# Mutating a nanobody against a Leifsonia TlpA protein

The target was a TlpA family protein disulfide reductase from Leifsonia.

Target sequence: MPNNKPALFYFFTASCSSCVTGAKSVGAGVAKAGSGVQAVAVDLDPGEPVNIINGFMQDVGNPPLSVVRDDGTLLKRFNVDALGLTMVLDRAGRVVYRGVDPSAAQTAQAIAAAGS

Starting nanobody, numbered sequentially along the chain: EVQLVESGGGLVQPGGSLRLSCAASGGTLSGIWTGWFRQAPGKEREFVAAISWRGGATAYADSVKGRFTISADNSKNTAYLQMNSLKPEDTAVYYCAKFGREGWGDWGQGTLVTVSS

In silico complex, binder last:
């Protein structure tokens, strides 16, 4: 997969109940974009056990996002101020979308915009 | 519900040190992250430091890294910000907050730090 494509970050924790709906919607939008985006689900709790994270991902349908556990680097870098925050960056690393709990359509539209 | 109270601010000369405290009442301070923010007059509130209650992770703004140290004492329901090598640009009202389900919240009233000769 080429490194030169849009990136999507979705910020959650496995204990965040509203993140269940948000992850499903973002996941559906990412699925529409296919290989046109590098999508990452970022667990903001560095101490959350892996089995708990895996359970959350199964509950939301194993969407096509890579899962990472943040050590505070992304919390700081992106000034994360809410669970369910979704960010889309273009190939130059510029933020082209920032919103909480976007719909599948909004997610897909943001990815498309980031690729143009 | 949970209320955070900052203390330890004051007037200090450049190069000096202060230790800020963030004490919680009506609930526990522990959670995902506890953090410190600051706001200088006419500026937006900016991130200073955060500590994770699980995993022991810390994060610092670049402007304070190496000079400030965040810590926490669960038995005292308190977080601390040790500020060393203070500079005039560190002058601000300092706030603590918990990172929870709705992001950063439970903001305290703030404590003023003035770094001036």
């Amino acid at each position: 997969m080429p490194n030169n494509k849009p990136a999507l970050f979705y910020f959650f924790t496995a204990s965040c109940s509203s993140c269940v709906t948000g992850a499903k919607s973002v996941g559906a939008g990412v699925a529409k974009a296919g290989s046109g985006v590098q999508a990452v689900a970022v667990d903001l709790d560095p101490g959350e056990p892996v089995n708990i994270i895996n359970g959350f991902m199964q509950d939301v349908g194993n969407p096509p996002l890579s899962v990472v556990r943040d050590d505070g680097t992304l919390l700081k870098r992106f000034n994360v101020d809410a669970l369910g925050l979704t960010m889309v960056l273009d190939r130059a690393g510029r933020v082209v979308y920032r919103g909480v709990d976007p719909s599948a359509a909004q997610t897909a539209q943001a990815i498309a915009a980031a690729g143009s | 519900e949970v209320q955070l109270v900052e203390s330890g601010g004051g007037l200090v000369q450049p190069g000096g040190s202060l230790r800020l405290s963030c004490a919680a009442s009506g609930g526990t301070l522990s959670g995902i992250w506890t953090g410190w923010f600051r706001q200088a007059p006419g500026k937006e509130r900016e991130f200073v430091a955060a500590i994770s209650w699980r995993g022991g992770a810390t994060a610092y703004a670049d402007s304070v890294k190496g000079r400030f140290t965040i810590s926490a004492d669960n038995s005292k329901n308190t977080a601390y910000l040790q500020m060393n090598s203070l500079k005039p640009e560190d002058t601000a009202v300092y706030y603590c907050a918990k990172f929870g389900r709705e992001g950063w919240g439970d903001w305290g009233q703030g404590t003023l730090v003035t770094v001036s000769s």

All structures and outcomes described here were predicted by computation, and none was measured experimentally.

## The CDR2 flank and CDR3

If T58Y were made, binding to the target would probably be improved. Thr58, in the binder's CDR2, only grazed target Asp71, and the larger tyrosine did no more, so the contacts did not explain the gain. Tyr58 became part of the parent sequence, the best design so far and the basis for the next variant.

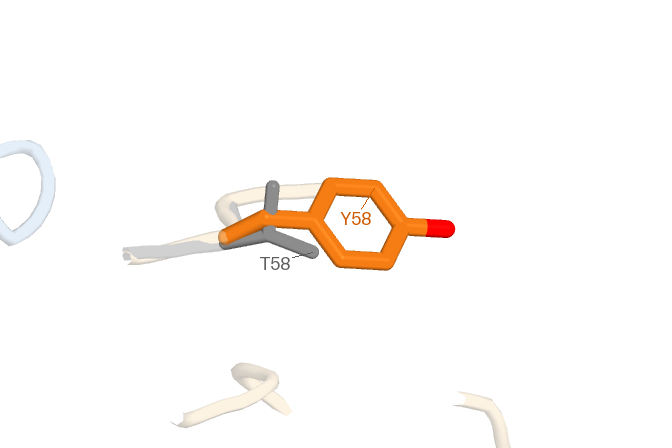
T58Y, with the old side chain in gray and the new in orange; target residues, blue in close-ups, were too distant to be drawn here. Here and below, any dashes link polar atoms that lie close in one sampled model; some don't hold up in repeat predictions, and the text doesn't count them.

Swapping in R101S was predicted to make the nanobody a stronger binder. Arg101 in CDR3 had hydrogen-bonded to target Ser17 in the starting model, but in the parent sequence it merely brushed target Ser15, Cys16 and Leu83. Serine kept only a faint contact with Leu83. Perhaps a long, charged side chain without a firm partner cost more than it returned. Ser101 was kept.

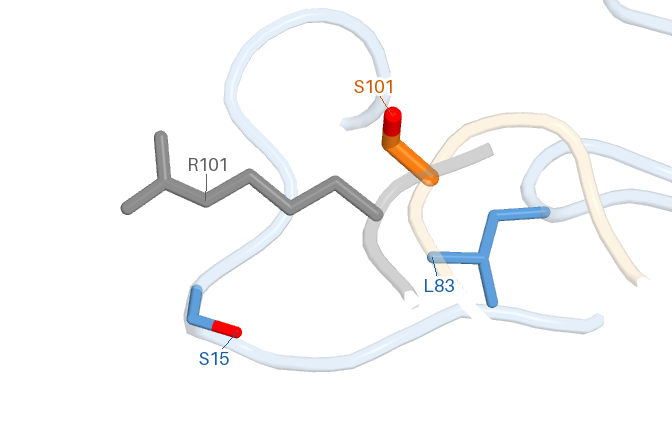
R101S beside target Ser15 and Leu83.

## CDR1 and CDR2 at the target's Asp45–Gly47 loop

In the G55I variant, the binder's predicted hold on the target was far weaker. Gly55 in CDR2 lay just within reach of target Pro46 and Gly47, and with isoleucine the complex could not be modelled reliably. A branched side chain may have disturbed the CDR2 turn in this sequence background.

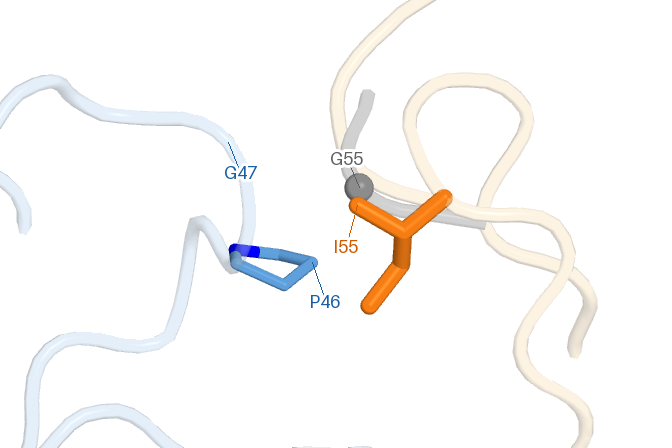
G55I beside target Pro46 and Gly47.

With I32A, binding would probably be severely compromised. Ile32 in CDR1 rested against target Asp45, whereas the alanine variant found no dependable placement. A methyl group was presumably too small to supply the same packing surface.

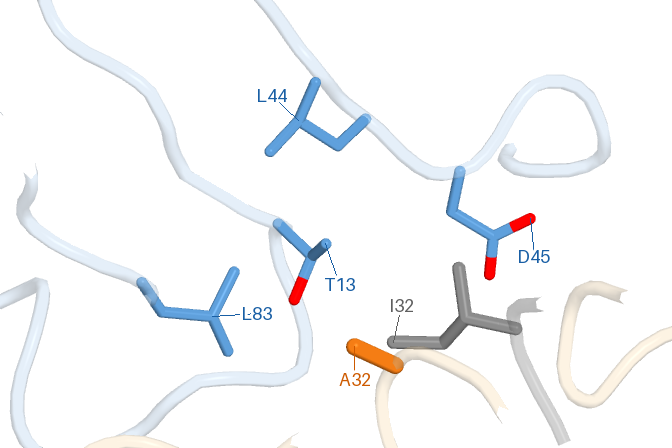
I32A with target Thr13, Leu44, Asp45 and Leu83.

Introducing G55Q was expected to leave a much weaker binder. The glycine's light contact with target Pro46 and Gly47 gave way to an uncertain binding mode. Glutamine is polar and flexible, so the difficulty in this background seemed to extend beyond isoleucine's branching.

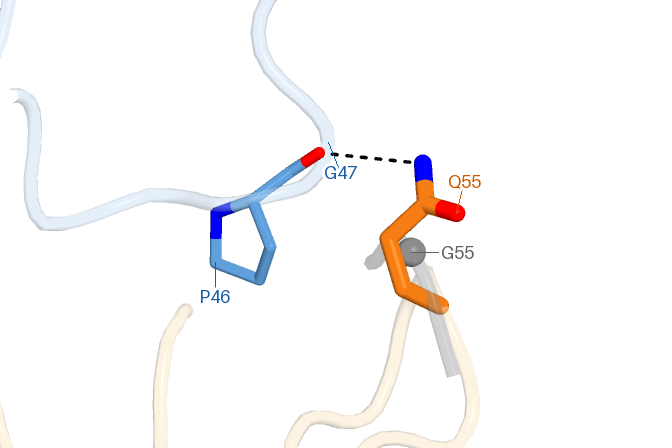
G55Q beside target Pro46 and Gly47.

In the G55M/A59S variant, the computed hold was far weaker. In the parent sequence, Gly55 skimmed target Pro46 and Gly47 and Ala59 sat against target Gly72; the variant gave no trustworthy complex. Methionine may have upset the turn, or the serine hydroxyl may have suited a close contact with glycine poorly, but the effects could not be separated.

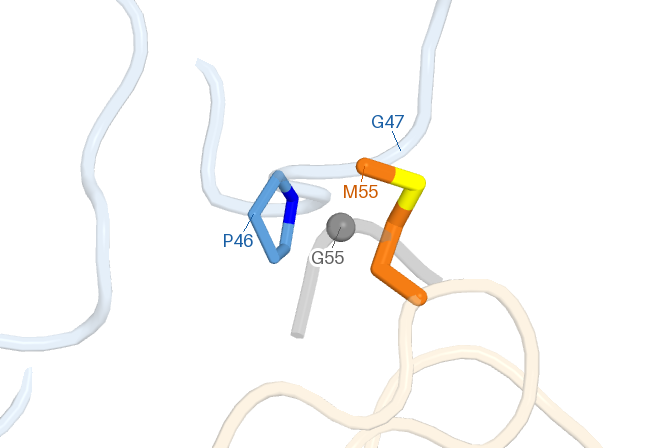
G55M beside target Pro46 and Gly47.

If G55I/Y58T were made, binding would probably be improved. Ile55 now packed against target Pro46 and Gly47, which glycine had hardly reached, while the restored Thr58 grazed target Asp71 as tyrosine had. Binder Arg54 gained packing against target Glu48, and binder Ala57 lost its contact with Asp71.

A proline ring and an exposed glycine make a reasonable surface for an aliphatic side chain. Yet the same isoleucine had fared very badly alongside Tyr58, so its effect appeared to depend on position 58, for reasons the contacts did not reveal. The parent sequence now differed from the start by G55I and R101S.

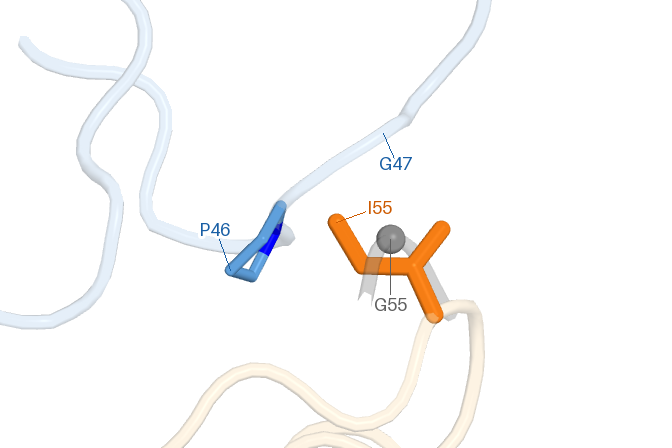
G55I, from the G55I/Y58T variant, beside target Pro46 and Gly47.

## CDR3 beside target Ala82

Swapping in G100S/G103Y was predicted to weaken the binder. Gly100 had brushed target Leu83, and serine made no consistent contact. Tyr103 leaned on target Ala82, where glycine had only skirted Asp81 to Leu83. Binder Glu102 gained a main-chain hydrogen bond with Leu83, and binder Phe99 picked up Ala82 but lost target Leu44. The added contacts may have been outweighed by tyrosine's bulk or by the loss of glycine flexibility, and neither mutation was kept.

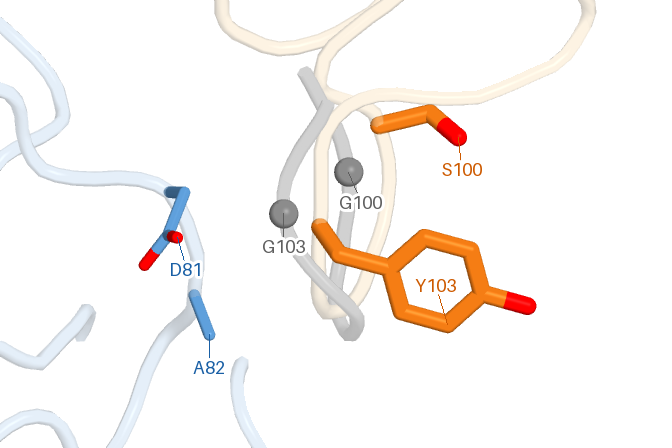
G103Y and G100S with target Asp81 and Ala82.

## CDR2 from Ser52 to Arg54

In the W53S variant, the modelled hold was much weaker. Binder Trp53 had no persistent contact with the target, yet the serine variant could not be placed with any certainty. Direct contacts offered no explanation, though the indole might have supported the shape of the binding loops.

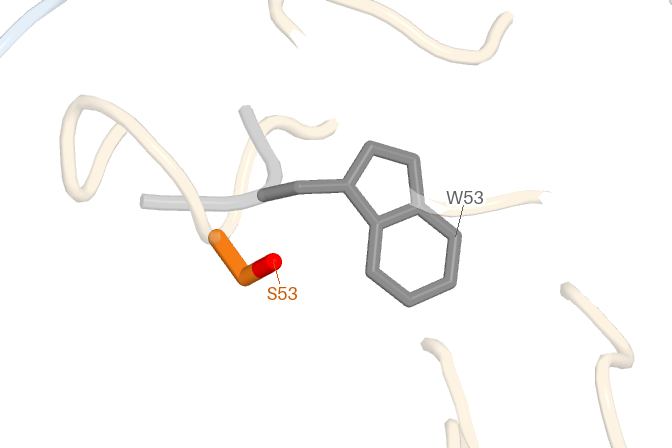
W53S, overlaid on the parent sequence's pose, with no target residue near enough to be drawn.

With S52A, binding would probably be badly compromised. Both side chains lay against target Pro46, but in the variant binder Arg54 lost its packing with target Glu48, and binder Ala57 came away from Pro46. Since only a hydroxyl had been removed, that group plausibly helped to organize CDR2.

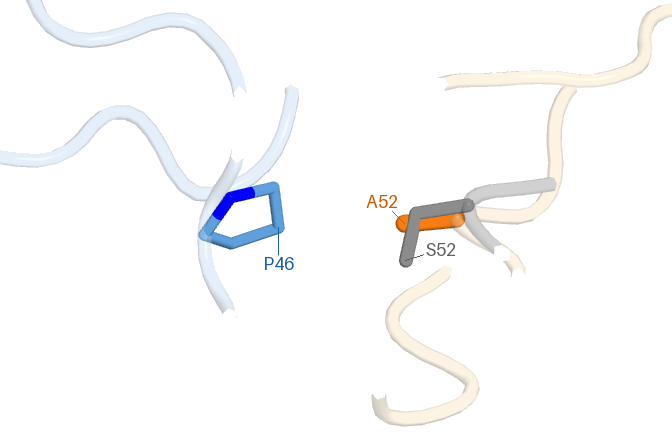
S52A beside target Pro46.

Introducing R54K was expected to give a far weaker binder. Arg54 formed a salt bridge with target Asp45 and lay along Gly47 and Glu48. Lysine kept the salt bridge and packed against Asp45 and Gly47, but no longer against Glu48. Charge alone was apparently insufficient, and the broad guanidinium group may have fitted this acidic loop better.

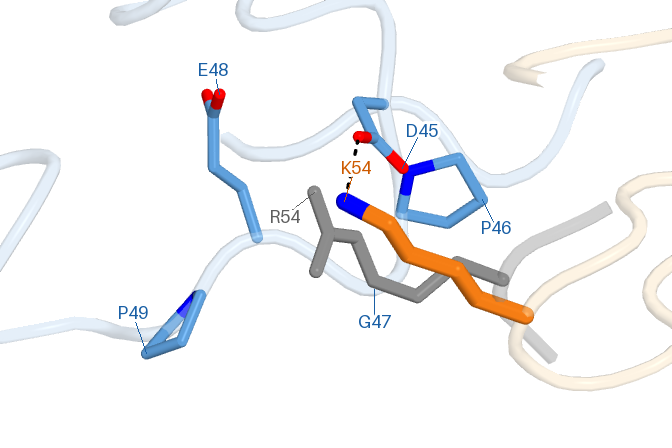
R54K with the target loop from Asp45 to Pro49.

## CDR3 and CDR1 around target Leu44 and Leu83

In the S101F variant, the predicted hold was essentially unchanged. Phenylalanine, like serine, made only glancing contact with target Leu83, which suggested that the ring found no pocket to fill. The parent sequence retained Ser101.

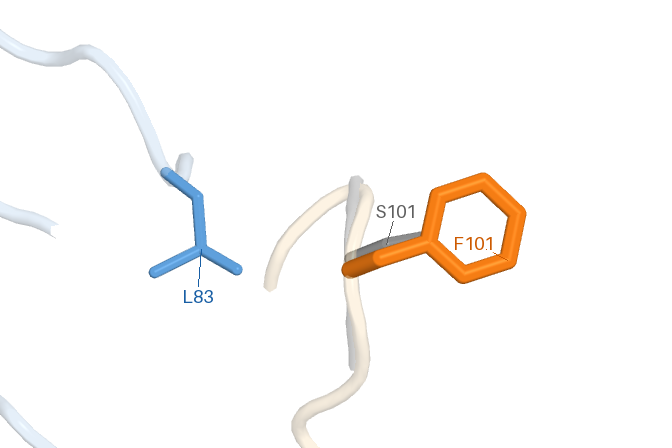
S101F beside target Leu83.

If F99W were made, binding would probably be greatly compromised. Phe99 in CDR3 nestled among target Leu44, Leu75, Val80, Asp81 and Leu83, a largely hydrophobic patch. Tryptophan yielded no reliable complex, possibly because the larger ring did not fit.

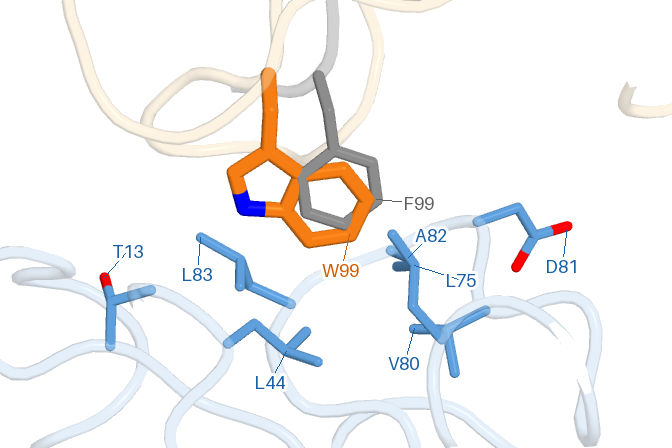
F99W among target residues including Leu44, Leu75, Val80 and Leu83.

Swapping in I32F was predicted to leave a much weaker binder. Isoleucine had packed against target Asp45, and with phenylalanine the binding mode became uncertain. Taken with the alanine result, this suggested that position 32 needed an aliphatic side chain of intermediate size.

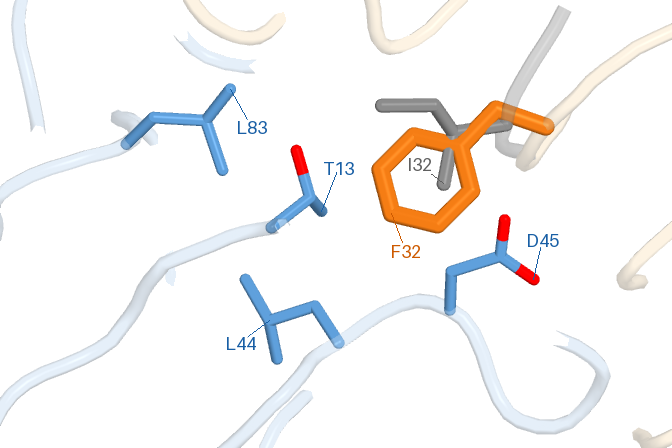
I32F with target Thr13, Leu44, Asp45 and Leu83.

In the G103Q variant, the computed hold was stronger. Gln103 settled against target Ala82, replacing the glycine's marginal contacts with Asp81 to Leu83. Binder Glu102 gained a hydrogen bond to target Ser18 and a main-chain hydrogen bond with Leu83, while binder Phe99 gained target Ala82 and lost Leu44. Binder Trp33 also lost its packing with target Asp71, and binder Tyr60 its backbone hydrogen bond to target Lys76.

G100S/G103Y had produced several of the same shifts, so those alone could not account for the gain. The Ser18 bond, the slimmer side chain or the retained Gly100 might have made the difference. Gln103 joined the parent sequence.

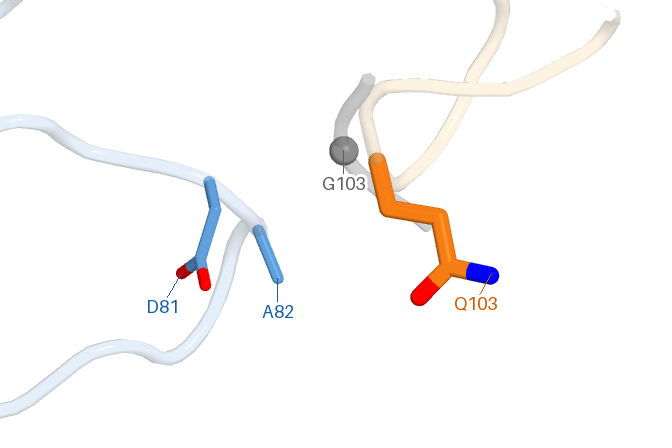
G103Q beside target Asp81 and Ala82.

## Contacts around target Asp45 and Asp81

With R54N/F99Y, binding would probably be severely compromised. In the parent sequence, Arg54 paired with target Asp45 and lay along Gly47 and Glu48, while Phe99 rested on target Asp81, Ala82 and Leu83. The variant had no convincing placement. Asparagine removed charge and reach, and tyrosine added a hydroxyl to a packed ring; either could have been responsible.

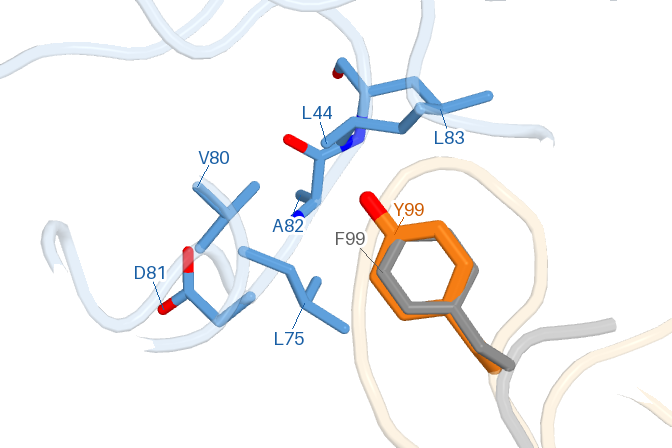
F99Y, overlaid on the parent sequence's pose, with target Leu44, Leu75 and Val80 to Leu83.

Introducing R54L was expected to make the binder far weaker. Leucine could not reproduce the arginine's salt bridge to target Asp45, and no dependable model showed whether packing with Gly47 and Glu48 survived. Alongside the lysine result, this implied that both the charge and the shape of arginine mattered.

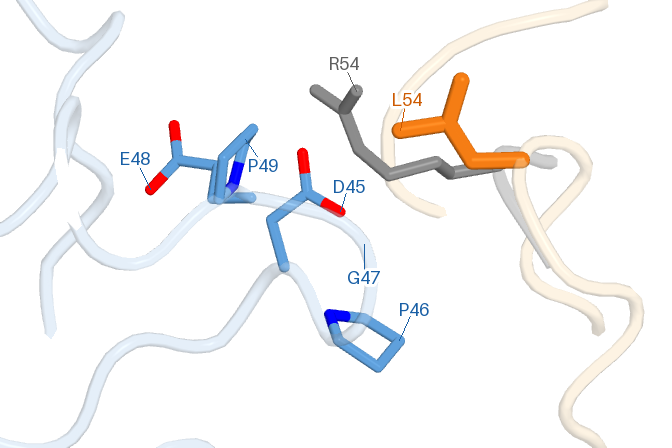
R54L with the target loop from Asp45 to Pro49.

In the W104Y variant, the predicted hold was much weaker. Trp104 in CDR3 hydrogen-bonded to the backbone of target Val80, packed against Asp81 and made a main-chain hydrogen bond with it. The tyrosine variant could not be positioned reliably. Although also aromatic, tyrosine presents its donor in a different place and probably could not stand in for the indole.

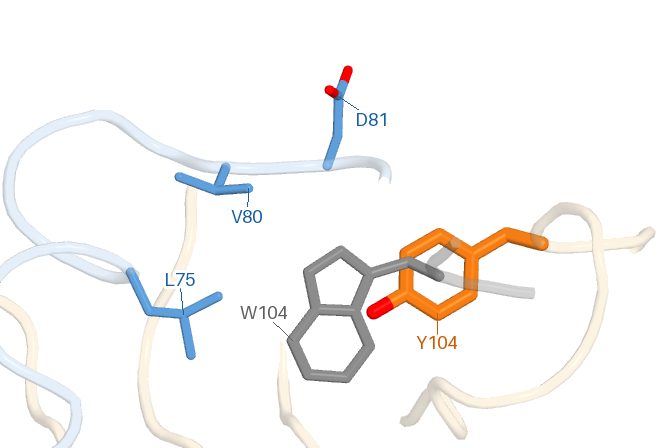
W104Y, overlaid on the parent sequence's pose, with target Leu75, Val80 and Asp81.

## The interface as a whole

The best design carried G55I/R101S/G103Q. It was predicted to bind far better than the starting nanobody, and its interface was modelled with confidence.

Final sequence: EVQLVESGGGLVQPGGSLRLSCAASGGTLSGIWTGWFRQAPGKEREFVAAISWRIGATAYADSVKGRFTISADNSKNTAYLQMNSLKPEDTAVYYCAKFGSEQWGDWGQGTLVTVSS

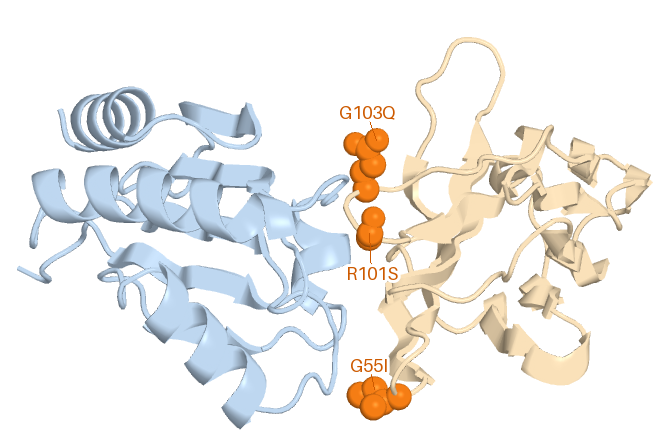
The final complex, with the target in pale blue, the binder in pale orange and the side chains that differ from the start as orange spheres.

Along the target loop from Leu44 to Glu48, the predictions favored a binder with a mid-sized aliphatic Ile32, a small hydroxyl-bearing Ser52, and Arg54 paired with target Asp45. Hydrophobic Ile55 was favored with Thr58, but not with Tyr58. Along target Val80 to Leu83, they favored the phenyl ring of Phe99, the indole of Trp104, and glutamine at 103, with Glu102 hydrogen-bonding nearby. Serine and phenylalanine served about equally at 101. Binder Trp33, hydrogen-bonded to the backbone of target Leu44, and framework Phe47 and Asp62, against target Lys76, also formed part of the interface but were never varied.

The predictions argued against shrinking or enlarging Ile32, enlarging Phe99, removing the Ser52 hydroxyl, combining Ser100 with Tyr103, or trimming Trp53 merely because it made no steady contact. Even the conservative exchanges R54K and W104Y were strongly disfavored.